# Tuning a minibinder against GemA

The binder covers a surface of GemA, a regulatory protein from Neisseriaceae, where helices and adjoining loops display charged side chains among leucines, a tyrosine and a tryptophan. The binder itself is a helical protein of 77 residues.

Target sequence, possibly a single domain: MFEPQEDMAGQVKKIRALWLELHRLGAVRNPSELALAKFVKRMTGVDYQGWLDVDNASKVIEHLKKWVLRVVGTV

Starting binder: MEELLEKILRRMTEEELIELLMELMDDMVELERVRVRVLEHGSEEKRREFRRMYIRMYREHIRIMRRVIERIRELRQ

Co-folded model of the target and the binder:
């Protein structure tokens, strides 16, 4: 279920935080905001994470959460 | 970010640092491609937002590339 009243600035901040967490965990070695933008473009077709709509932002967030869990689970 | 970046770069081999530098160079090309798309197809709102974002991303990118190059030089001493 989506959260229709969620602030898009909050979703983008969450995406960035998860990306930095993947970087801290060693799964992502390129820490640049451009690397995140390339990932977002690959997933959604949108050129920059700041332009994601609610549905695409949620998709990216869930993907990144699962990625973090895979990395933490495999140690 | 800077503390985390330094920690990660110190663990990398010269080969890994060179590969990262090549990725960062490719990122610069991608930034220009996004710029072209925004100039050709973007709304005024996107163009305005992109101008601020472009400068920030470009500066961040140059800073990271300089650190990678400096780290490579340190390993070659």
């Amino acid at each position: 279920m989506f959260e229709p009243q969620e602030d898009m600035a909050g979703q983008v901040k969450k995406i960035r935080a998860l990306w930095l967490e993947l970087h801290r965990l060693g799964a992502v070695r390129n820490p640049s905001e451009l690397a995140l933008a390339k990932f977002v473009k690959r997933m959604t077709g949108v050129d920059y994470q700041g332009w994601l709509d609610v549905d695409n932002a949620s998709k990216v967030i869930e993907h990144l959460k699962k990625w973090v869990l895979r990395v933490v689970g495999t140690v | 970010m800077e503390e985390l970046l330094e920690k990660i770069l110190r663990r990398m081999t010269e080969e890994e640092l060179i590969e990262l530098l090549m990725e960062l160079m490719d990122d610069m090309v991608e930034l220009e491609r996004v710029r072209v798309r925004v100039l050709e197809h973007g709304s005024e709102e996107k163009r305005r937002e992109f101008r601020r974002m472009y400068i920030r991303m470009y500066r961040e990118h140059i800073r990271i590339m300089r650190r990678v190059i400096e780290r490579i030089r340190e390993l070659r001493q």

At the outset, binder helix 1 lies against target H23 and R24, helix 2 runs past target N30, L34, K38 and D47, and helix 3 covers target S32, E33, Y48 and W51. Every structure and effect on binding here is computed, not measured.

Each variant is made from the best design so far, the incumbent, and its mutations are kept only if it replaces that design. Residues belong to the binder unless marked as the target's.

## 1. V34K/R37Q

Relative to the incumbent, V34K/R37Q makes the predicted interaction much weaker. Beforehand, V34 rests against target D47, and R37 forms a salt bridge with that aspartate despite lying near target K41. Glutamine cannot supply the charge, and lysine may fit poorly in the valine's place. Both explanations are tentative, since the variant has no reliably modelled pose.

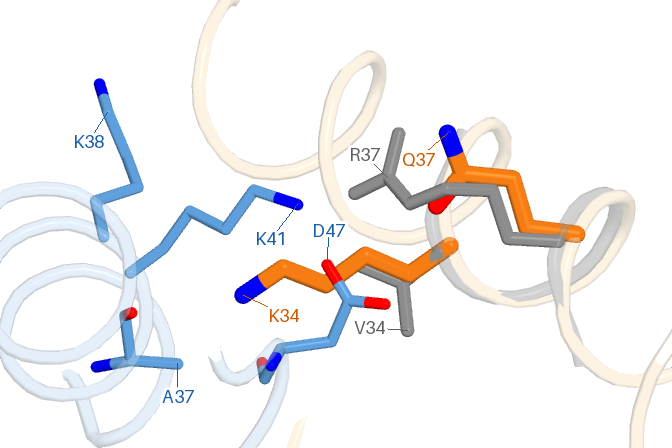
V34K/R37Q laid onto the earlier pose near target K38, K41 and D47, with old side chains gray, new ones orange and target residues blue. The close-ups each come from a single predicted structure, whose polar contacts are dashed; the text follows the consensus of the predictions, so the two can differ.

## 2. E30D/M53F

Set against the incumbent, the E30D/M53F variant is predicted to bind more weakly. In the starting design, E30 lies against target K38 and M53 against target Y48. One mutation shortens an acid, and the other replaces a flexible chain with a rigid ring. The variant's placement is uncertain, so its contacts cannot show which matters.

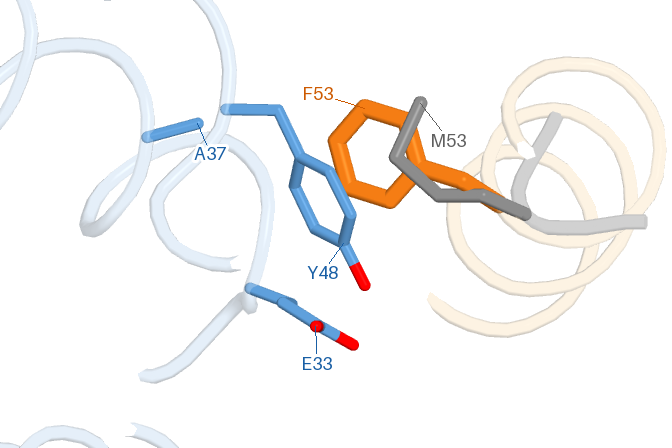
M53F beside target E33, A37 and Y48.

## 3. M57R

The prediction for M57R is that binding is sharply down. M57, in helix 3, nestles among target E33, L34 and Y48. No dependable pose emerges with arginine, but a charged group would plausibly be costly to bury against leucine and tyrosine.

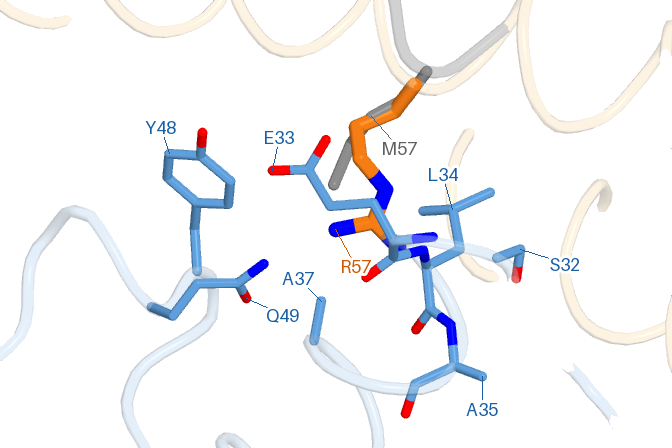
M57R laid onto the earlier pose among target E33, L34 and Y48.

## 4. L20F/M53I

Compared with the incumbent, L20F/M53I makes the modelled interaction much stronger. In helix 2, L20 touches only target N30, whereas F20 also reaches target R29, and an aromatic face is a good partner for arginine. I53 keeps the methionine's contact with target Y48. Elsewhere, H61 gains a hydrogen bond to target S32, I64 leaves that serine, and E60 is no longer close to the like charge of target E33.

The wider reach of F20 may explain the gain, but neither mutation is tested alone. Both are carried forward.

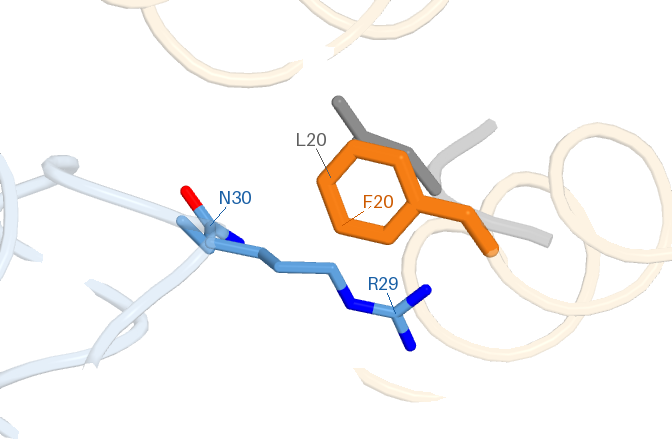
L20F beside target R29 and N30.

## 5. V36R/F50M

Next to the new incumbent, the V36R/F50M variant is expected to bind less tightly. Position 36 has no lasting contact with the target in either form, while both F50 and M50 lie against target W51. Methionine may match the flat indole less well than a ring does, although an indirect effect of V36R is possible.

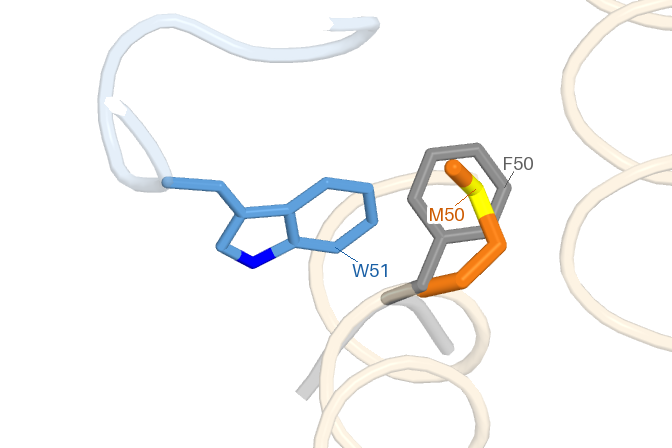
F50M beside target W51.

## 6. I8H

For I8H, the call is that computed binding is up. I8, in helix 1, only grazes target H23 and R29. Histidine settles against target H23 and G26 and forms a hydrogen bond to the backbone of target H23. A ring that can both pack and bond appears to suit this junction of helix and loop, and H8 joins the incumbent.

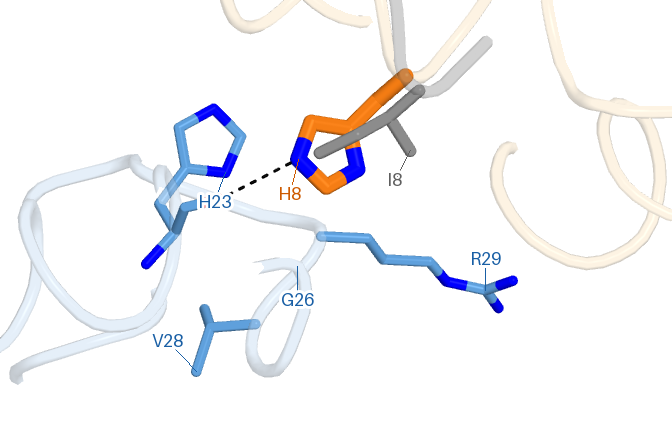
I8H near target H23, G26, V28 and R29.

## 7. E30K/R37F

Relative to the incumbent, E30K/R37F greatly weakens the predicted interaction. K30 puts a positive charge near target K38, where glutamate lay before. F37 gives up the salt bridge to target D47 and scarcely reaches it, and the bridge from R56 to target E33 also disappears. Poorer charge matching at either mutated site could be responsible.

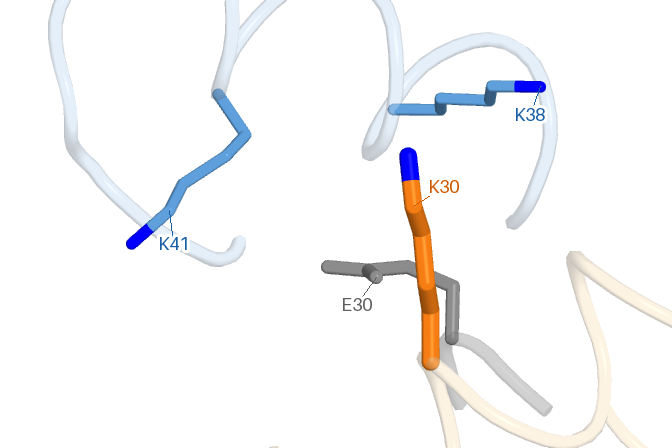
E30K near target K38 and K41.

## 8. E23K/E30A

Against the incumbent, the E23K/E30A variant is predicted to bind far more weakly. E23 forms a salt bridge with target R29, which K23 merely brushes. A30 loses the contact with target K38, and R56 again loses its bridge. Helix 2 thus sheds two acids that face basic residues, a likely cost that cannot be divided between the mutations.

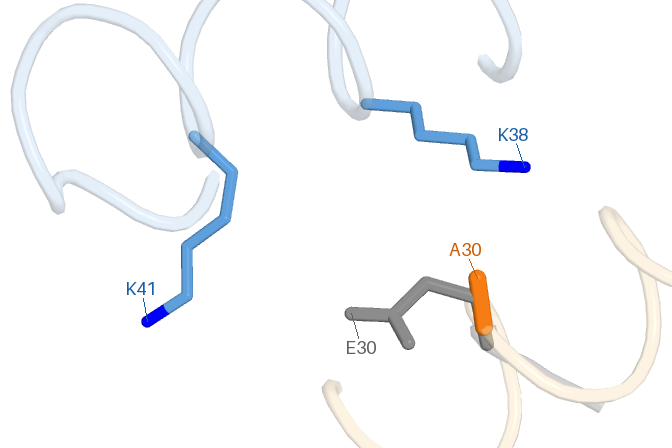
E30A near target K38 and K41.

## 9. E23K/F50V

The call for E23K/F50V is that predicted binding falls steeply. The mutations remove the acid paired with target R29 and the ring resting on target W51. Charge reversal and the short reach of valine are both plausible causes, but there is no trustworthy pose in which to check them.

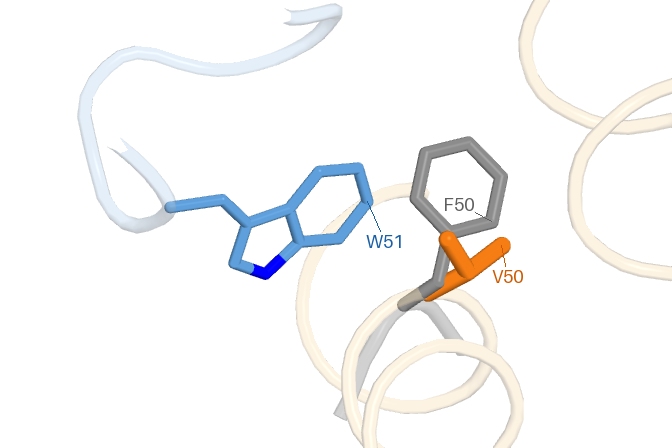
F50V beside target W51.

## 10. I53F

Compared with the incumbent, I53F makes the computed interaction much weaker. Phenylalanine still touches target Y48 and adds target E33, while H61 gains a hydrogen bond to target N30. However, M57 parts from target Y48, and D27 no longer packs against target K38. The larger ring seems to disturb its neighbours, showing that new contacts need not mean a better fit.

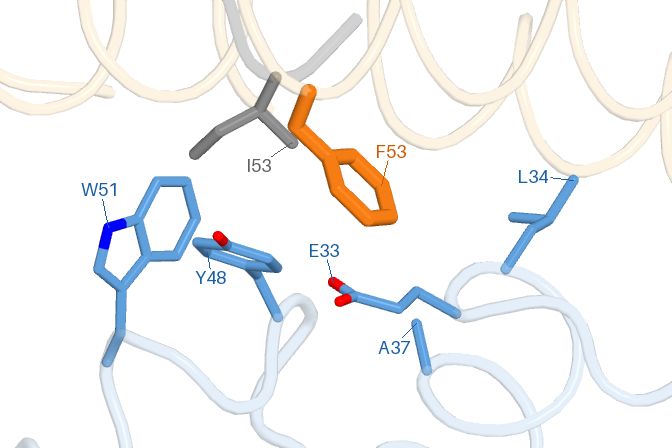
I53F among target E33, L34, Y48 and W51.

## 11. H8L/F50Y

Beside the incumbent, the H8L/F50Y variant is expected to bind far less tightly. L8 touches target R29 but loses the histidine's backbone hydrogen bond and its packing with target H23 and G26. M12 also parts from target R29, while Y50 stays on target W51. The losses at position 8 fit the lesson of I8H, though the tyrosine hydroxyl may carry its own cost.

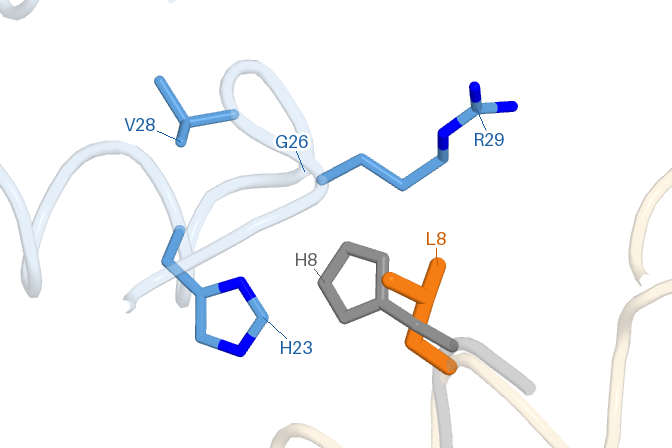
H8L near target H23, G26, V28 and R29.

## 12. D27E

For D27E, modelled binding is sharply down. D27 forms a hydrogen bond to target N30, lies against target L34 and K38, and makes a salt bridge with that lysine. Glutamate keeps the hydrogen bond and packing, and even reaches target A35, but loses the bridge. E30 also leaves target K38, and R56 loses its hydrogen bond to target Y48. With charge unchanged, the extra methylene probably misplaces the carboxylate.

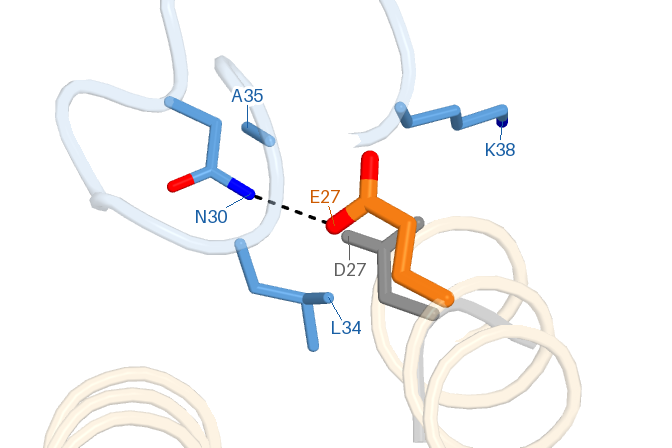
D27E among target N30, L34, A35 and K38.

## 13. H61N

Relative to the incumbent, H61N leaves the predicted interaction about the same. Asparagine retains the contact with target L34 but drops the hydrogen bond to target S32, and R56 loses its bridge to target E33. Neither link appears essential, although R56 also escapes the like charge of target R16, which may compensate. The incumbent keeps H61.

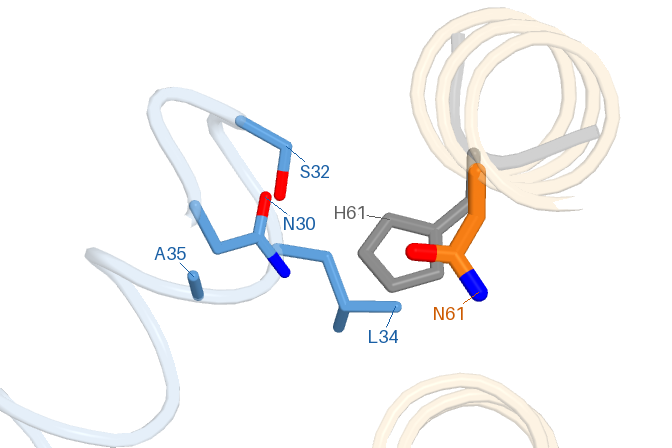
H61N near target N30, S32 and L34.

## 14. E19D/I53F

Set against the incumbent, the E19D/I53F variant is predicted to bind much more weakly. Either acid at position 19 only skims target R29. F53 remains on target Y48, but once more M57 loses that tyrosine and D27 loses its packing against target K38. Since I53F alone produces these losses, it is the likelier cause.

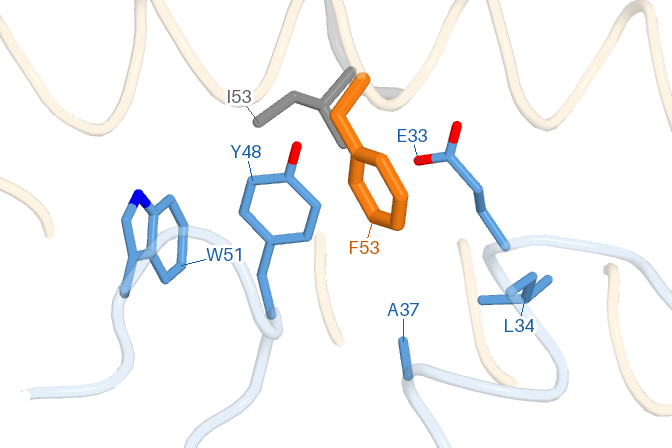
I53F, here paired with E19D, near target E33, L34, Y48 and W51.

## 15. T13S/K46R

The prediction for T13S/K46R is that binding is up. Loop position 13 makes no persistent target contact before or after, and R46, like K46, lies against target W51. H61 loses its hydrogen bond to target S32. The flat guanidinium of arginine may suit the indole better, but the contacts do not explain the gain or exclude a role for S13. Both mutations enter the incumbent.

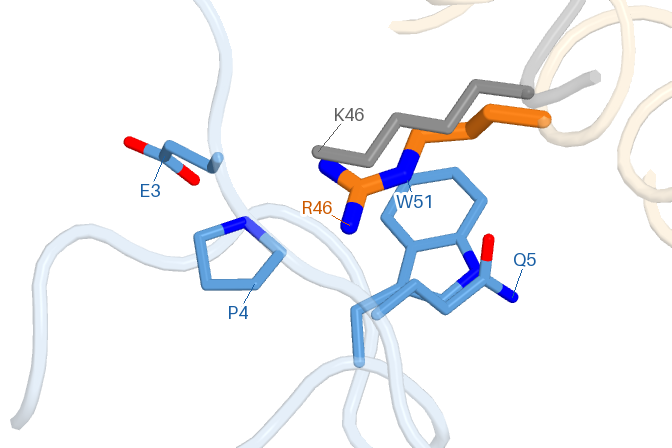
K46R near target W51, E3, P4 and Q5.

## 16. M22R/R46H

Compared with the incumbent, M22R/R46H weakens the computed interaction. Neither residue at position 22 holds a target contact, and H46 still touches target W51. Farther away, H8 parts from target R29 and R56 loses its salt bridge. A shorter, mostly neutral histidine may be a poorer partner for tryptophan, though M22R could also contribute.

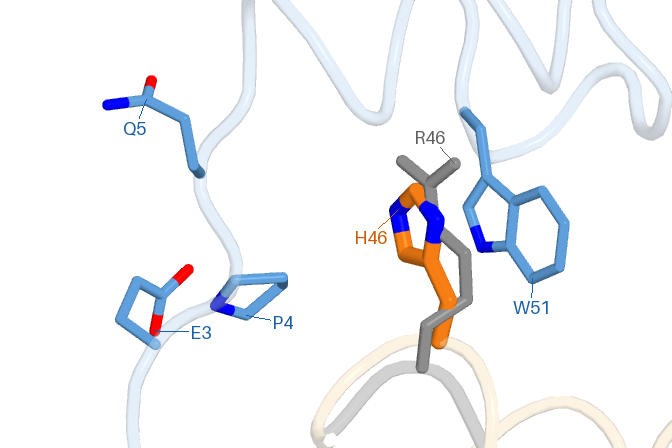
R46H near target W51, E3, P4 and Q5.

## 17. E30R

Against the incumbent, the E30R variant is expected to bind far more weakly. Arginine preserves the packing with target K38 but brings like charges together. H8 again leaves target R29, and R56 loses its bridge. This single mutation supports repulsion as an explanation, both here and in the earlier variant containing E30K.

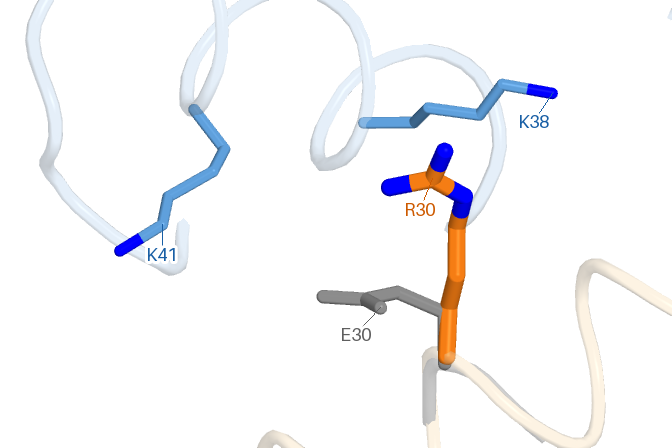
E30R near target K38 and K41.

## The resulting design

The best design is variant 15, which carries I8H/T13S/L20F/K46R/M53I. It is predicted to bind far better than the starting design, and its interface is modelled with confidence.

Final binder: MEELLEKHLRRMSEEELIEFLMELMDDMVELERVRVRVLEHGSEERRREFRRIYIRMYREHIRIMRRVIERIRELRQ

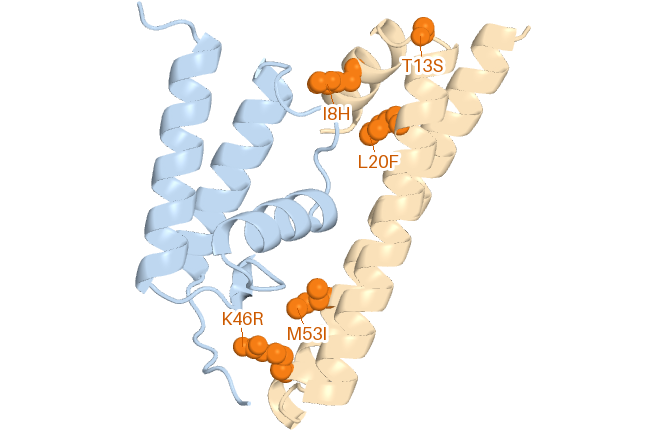
The final complex, with the target pale blue, the binder pale orange and side chains that differ from the start as orange spheres.

## What GemA wants from a binder

Along helix 2, the predictions favor complementary charges: E23 facing target R29, D27 and E30 beside target K38, and R37 facing target D47. Single mutations argue against a longer acid at 27 or a positive charge at 30, while the evidence for 23 and 37 comes from paired changes.

Along helix 3, they favor nonpolar side chains of moderate size against target Y48, namely I53 and M57, and disfavor phenylalanine at 53 and arginine at 57. Around target W51, the best combination tried includes R46 and F50, although neither position is varied alone.

Near target H23 and R29, they favor a histidine at 8 that can bond to the target backbone and, less certainly, an aromatic ring at 20. Across this surface, predicted binding appears to depend more on matching charge and side-chain size than on adding contacts.